# Fitting a minibinder to a RimI-like acetylase

This site asks a binder to cover leucines and aromatic rings while accommodating the acidic side chains and backbone polar groups between them, which are costly to bury without a partner. It belongs to a ribosomal protein S18 acetylase RimI-like enzyme from Pseudomonadota.

Target sequence: MAKDENRARAHVGGLHIAESPPGQAPAWSAHDRSFAVESELVLRLADGRLGYEVARVAPYVKTYADEGPQGASEAGEGEDDGHSFVAWLGGEPAGEVRLSRHWNGCASIDDLVVGQAFRRRGVARALVEHAIAWSRAQQLAGVVLETQSNNVAACTLYAACGFTLEGFDAGLYRALQPGTREVALFWYWREPR

Starting 63-residue minibinder: MIKFRELTAEQRERLRAYFIERIEALEAELEADDGSYDFIRSQYLQALGNFRQFQKEVERADR

Structure prediction before any mutation:
């Protein structure tokens, strides 16, 4: 455990992360959830090992329908209670990660969003590192998340944080939108052994 | 990230059918003994778990 030598990196620019009570998390717009796509992960299975390469695609922006108030957290109903953690930068909400216990004993990242004005400032990385720390504090088996194969920026971030691609589902998004190339990818962080 | 509780009723029905079909296909693959058994089993367990999570979230959304 590196005590003081890592403190400056963890608090760049006044960034701090705090749990938000149920129903008090910020509302994020469809714009805050959109991302630029210029490449995609292409999966490869060799010798029983799942891998991938990154391939260029014609550029576009992935957008989502207006999520409205129903996109807001419904945590606090006493079921699989999610935990909301908000990253604050300069007194403004810069991003949020939602965490819960997953059916396989891991912590699950159920949502991760960084406001458009706060992109490329380390906010997403800080939230992912917080999820890892939360999993450890809860004595869980690791961290898992699902994301789409066209979100290369997110996948690159997860890999940089020590996540490994362990699973996929090629039909999940296609069942919702026939013709899509998006593949569901399941990324895991596990304690080094 | 997919959020099952934000799907329309039509989308939920399509996804339910997909999960059932996928689970059945993976069960058939496990019986085939094709040399990639461990990977197929991990996909099967993932599909089962995802389907259970889907069912749980749809029940909350339909309350």

All structures and effects on binding described here were computed, not measured. Each variant was compared with its parent sequence, the best design up to that point, and replacements always refer to the binder.

## I2->H/N50->F

This pair was predicted to bind far more loosely. In the binder's N-terminal loop, I2 had lain against target L172, Y173 and L176; histidine left both leucines and hydrogen-bonded to target E182. F50, in helix 2, added contacts, but the binder shifted. Lost nonpolar packing plausibly contributed, and the parent sequence stayed.

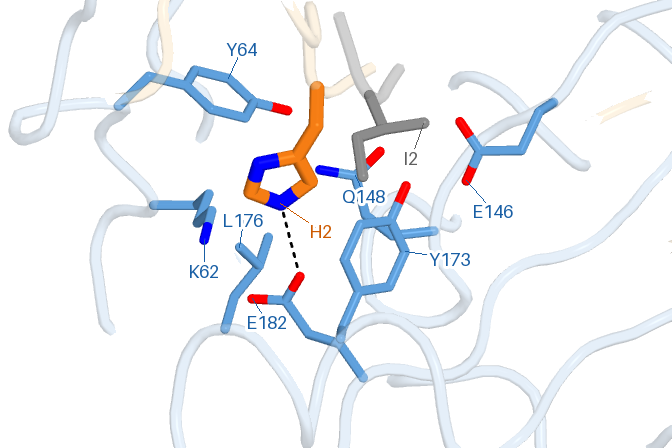
I2->H near target Y64, Y173 and E182, with the old side chain gray, the new one orange and target residues blue. The close-ups each come from a single predicted structure, whose polar contacts are dashed; only those that persist from model to model count as bonds in the text.

## M1->R/R60->Y

These replacements left predicted binding about where it was and were not kept. Binder M1 had rested on target I109, D110, D111 and L145, whereas arginine formed a salt bridge with D110, perhaps compensating for that packing. In helix 2, Y60 gave up the salt bridge to target E79.

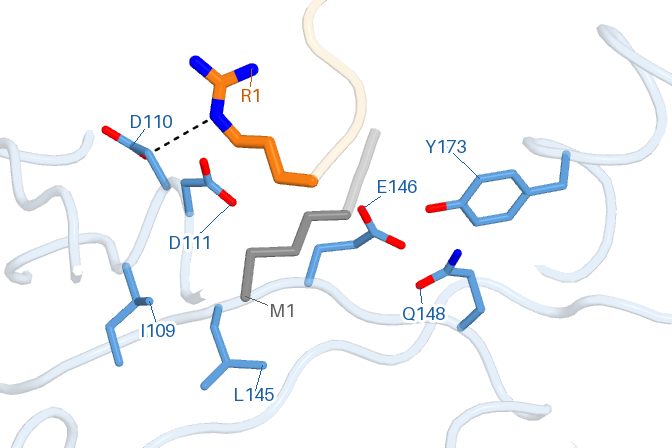
M1->R near target I109, D110, D111 and L145.

## L7->E/F39->R

With L7->E/F39->R, modelled binding appeared greatly diminished. F39 in helix 2 had covered target L45, L50 and F168, but arginine only grazed the first. Loop residue E7 still met target L176. Both replacements put charge beside nonpolar surface, a likely reason this discarded pair suffered.

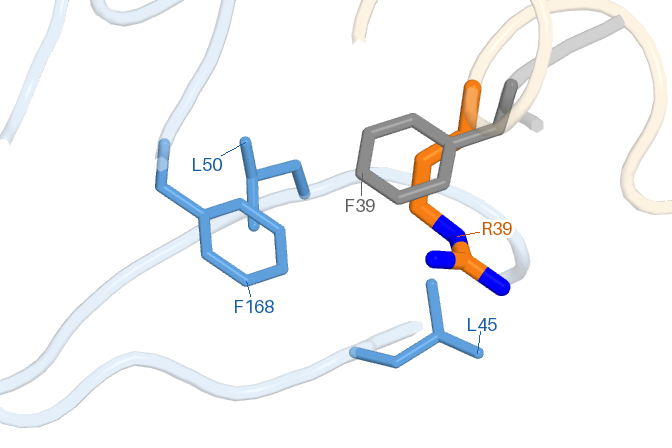
F39->R near target L45, L50 and F168.

## M1->E/N50->D

Predicted binding was judged worse for this variant, which was dropped. Binder E1 lost methionine's packing and sat near target D111, while binder D50 approached target D169. Repulsion between carboxylates is a reasonable inference, since arginine at position 1 had shed the same packing without a net penalty.

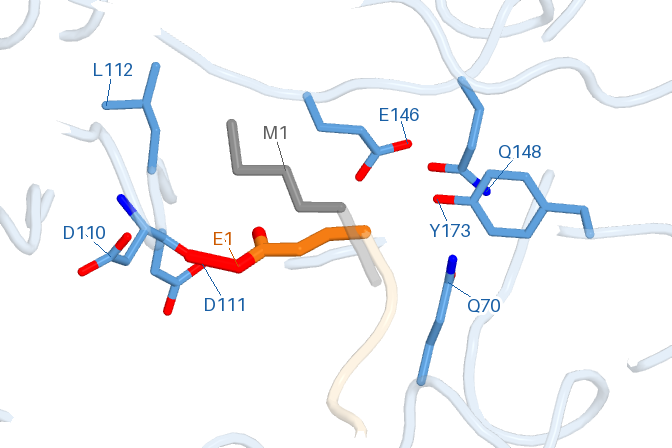
M1->E near target D111, Q148 and Y173.

## K3->N/R63->Q

This binder was expected to bind about as avidly as the parent sequence, which was retained. Loop residue N3 lost lysine's salt bridge to target D111 but also escaped the like charge of target R33, so the effects may have cancelled. Binder position 63 made no lasting contact either way.

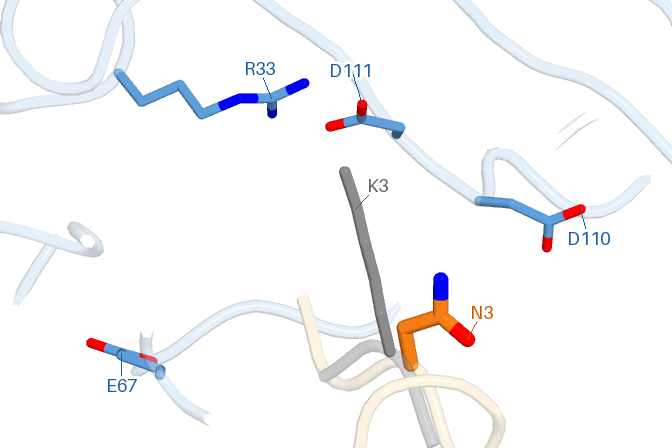
K3->N near target R33 and D111.

## R5->N/R22->Q

Computed binding trailed that of the parent sequence, so the pair was set aside. R22 in helix 1 had formed a salt bridge with target D169 and a hydrogen bond to the target F168 backbone; glutamine offered just a hydrogen bond to D169. Binder position 5 merely brushed the target throughout, making R22 the likelier loss.

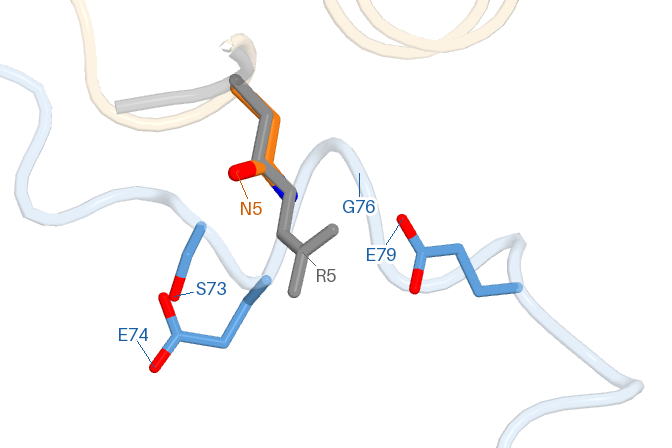
R5->N near target E74 and G76.

## E6->L/Q11->H

This variant was predicted to bind much like its parent sequence and was not adopted. Loop residue L6 removed a negative charge near target E67 but only skimmed target P69 and E74. In helix 1, H11 preserved contact with target L176. Lost backbone hydrogen bonds at the binder's N-terminus may have offset any electrostatic relief.

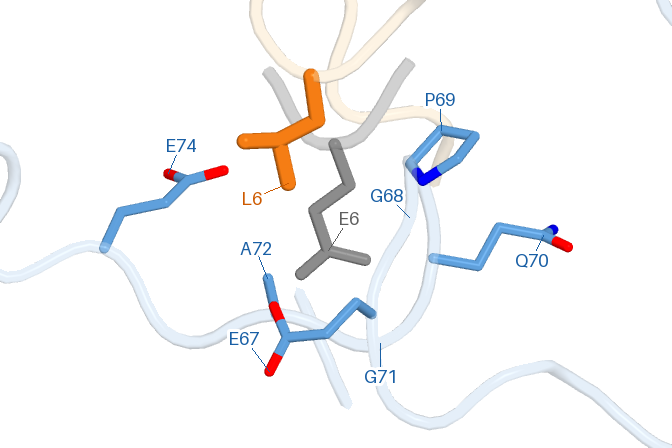
E6->L near target E67, P69 and E74.

## I2->R/K56->H

These replacements shifted predicted binding unfavorably and were rejected. Binder R2 kept none of isoleucine's contacts, the binder moved, and its M1 left target I109, D110 and D111. Position 56 in helix 2 had no persistent contact before or after, pointing to position 2 as the probable cause.

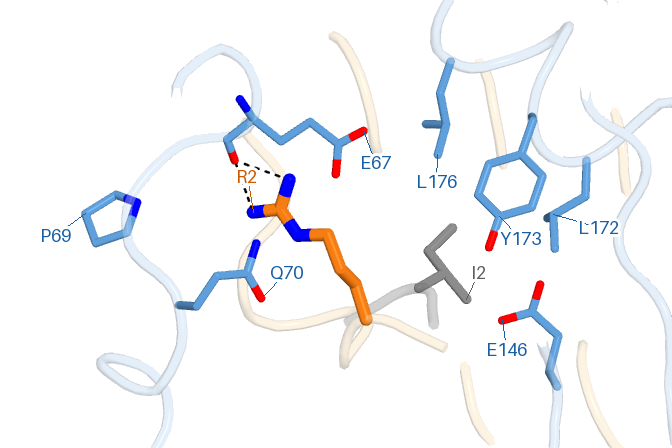
I2->R near target L172, Y173 and L176.

## Q11->L/N50->Q

With this pair, modelled binding appeared essentially unaffected, and the parent sequence stood. Binder L11 still lay against target L176, and binder Q50 against target F186. Preserving those contacts may explain the tolerance; a new contact between binder L45 and target W103 brought no evident gain.

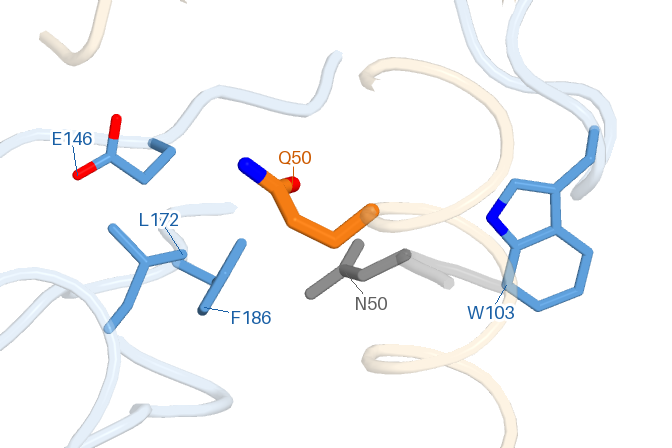
N50->Q near target W103 and F186.

## Y18->H/Q46->M

Predicted binding was judged better, and both replacements were carried forward. In helix 1, H18 retained tyrosine's packing and hydrogen bond to target D169, while its bond to the target backbone moved from G171 to L172. In helix 2, M46 traded contacts with target F168 and F186 for packing against E166, G167 and Y188, and binder Q43 gained a hydrogen bond to the target E166 backbone. Flexible, nonpolar methionine may suit these strands, though neither replacement was tested alone.

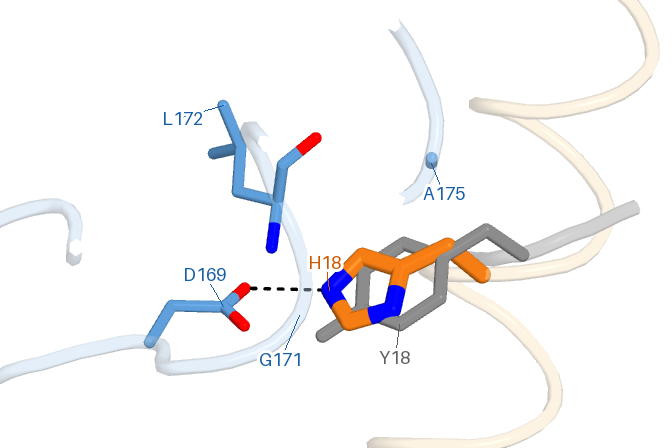
Y18->H near target D169, G171, L172 and A175.

## E6->K/L15->A

This binder was expected to bind more avidly and became the parent sequence. Binder E6 had only grazed target E67; lysine lay against target P69, hydrogen-bonded to the A72 backbone and formed a salt bridge with E77. In helix 1, A15 largely withdrew from target L176. Matching a positive charge to this acidic target loop seems the likelier benefit.

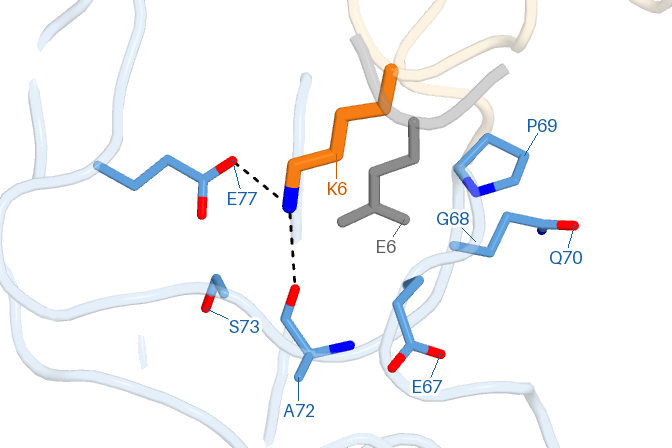
E6->K near target P69, A72 and E77.

## K3->N/S36->N

Computed binding surpassed that of the parent sequence, and both replacements were kept. Binder N3 shed the charge interactions with target R33 and D111, retained a backbone hydrogen bond with target P69 and now nestled against that proline. In the binder's connecting loop, N36 turned a faint contact with target G48 into a hydrogen bond to its backbone. K3->N had earlier belonged to a neutral pair, so the gain might reflect N36, the altered surroundings of position 3, or both.

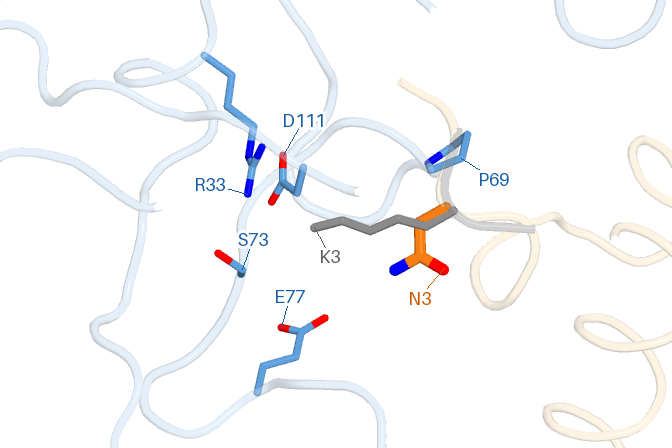
K3->N near target R33, P69 and D111.

## I2->M/Q43->R

This variant was predicted to bind more loosely and was dropped. Binder M2 preserved isoleucine's packing and added backbone hydrogen bonds. In helix 2, however, R43 lost glutamine's bonds to the backbone of target E166 and F168, and binder N3 left target P69. Those losses may have outweighed the gains.

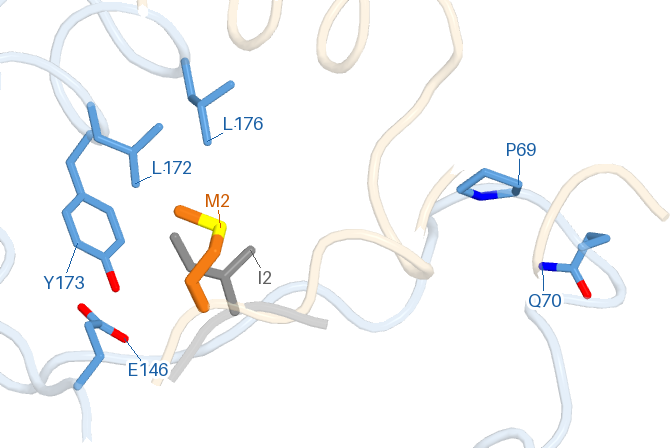
I2->M near target E146, L172, Y173 and L176.

## Q43->R/N50->F

These replacements moved predicted binding in an unfavorable direction and were not kept. Binder R43 again lacked glutamine's hydrogen bonds. Binder F50 exchanged a hydrogen bond to target W103 for added packing against H102, V144 and E146, and the binder repositioned. Wider nonpolar contact apparently could not make up for the lost polar bonds.

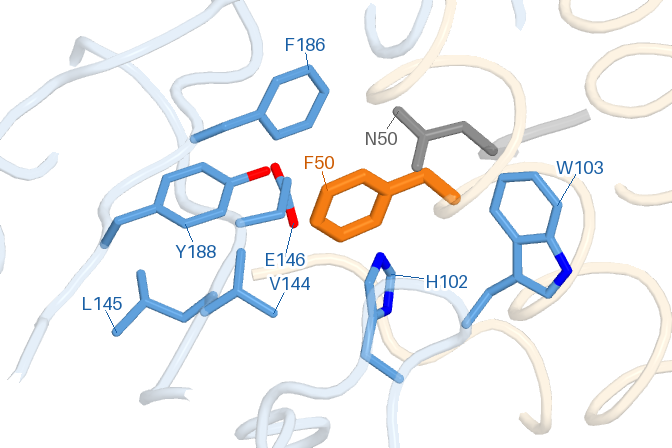
N50->F near target H102, W103, V144 and F186.

## L7->N/E57->Y

With this pair, modelled binding appeared diminished, so the parent sequence remained. Binder L7 had touched target P69 and L176, while asparagine scarcely reached L176. In helix 2, Y57 removed a like charge near target E79, which should have been harmless. Lost leucine packing is thus the more plausible cause.

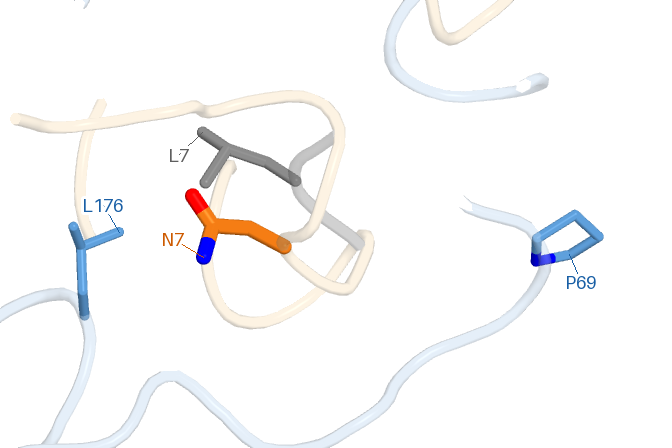
L7->N near target P69 and L176.

## L7->E/N50->D

Predicted binding was judged worse, and the pair was discarded. Binder E7 kept target L176 but lost P69; binder D50 kept its hydrogen bond to target W103 but lost F186. Carboxylates probably suit these nonpolar neighbours poorly, consistent with both replacements' earlier appearances.

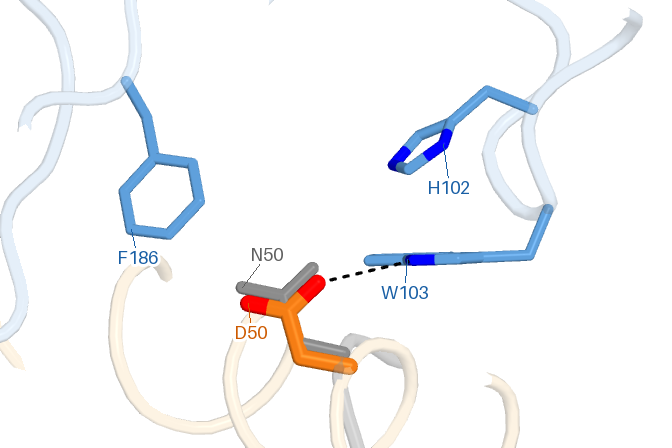
N50->D near target W103 and F186.

## K6->Y/N50->I

This binder was expected to bind less avidly and was not adopted. Binder Y6 lost lysine's bonds to target A72 and E77, while binder I50 stayed on target F186 without bonding to W103. Either loss could have mattered. Binder N3 also left target P69, as in every variant of this parent sequence, so that change cannot distinguish among the replacements.

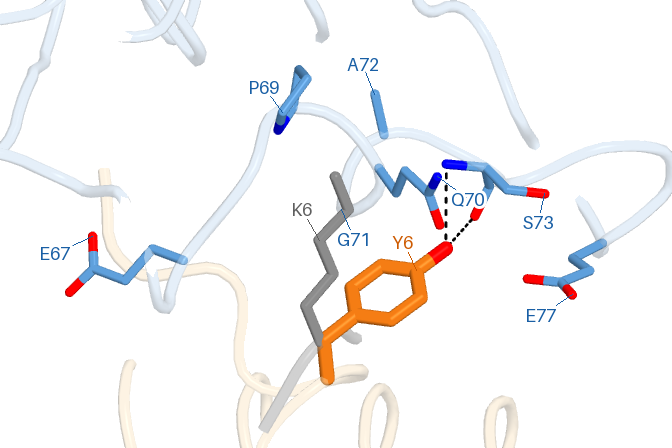
K6->Y near target G71, A72 and E77.

## The resulting design and the target's preferences

Best design overall: MINFRKLTAEQRERARAHFIERIEALEAELEADDGNYDFIRSQYLMALGNFRQFQKEVERADR

It carried K3->N/E6->K/L15->A/Y18->H/S36->N/Q46->M and was predicted to bind far better than the start, with a confidently modelled interface.

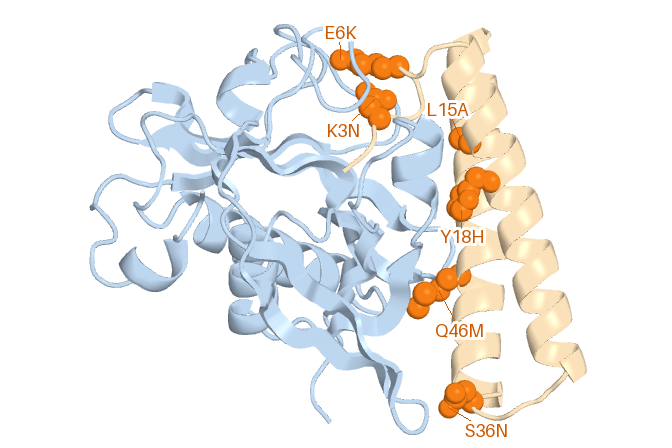
The final complex, with the target pale blue, the binder pale orange and side chains that differ from the start as orange spheres.

Because replacements came in pairs, individual preferences remain inferences. The predictions favored nonpolar binder side chains at position 2 against target L172, Y173 and L176, at 7 against target P69 and L176, at 39 against target L45, L50 and F168, and at 46 beside target Y188.

Around these, they favored positive charges, with binder K6 facing target E77 and binder R22 facing target D169. Hydrogen-bonding side chains completed the fit: binder H18, N36 and Q43 reached the target backbone, and binder N50 reached target W103. Binder position 11 was tolerant, and glutamine was acceptable at 50.

The predictions argued against histidine or arginine at binder position 2, polar replacements at 7, arginine at 39 or 43, acids at 1 or 50, and phenylalanine or isoleucine at 50.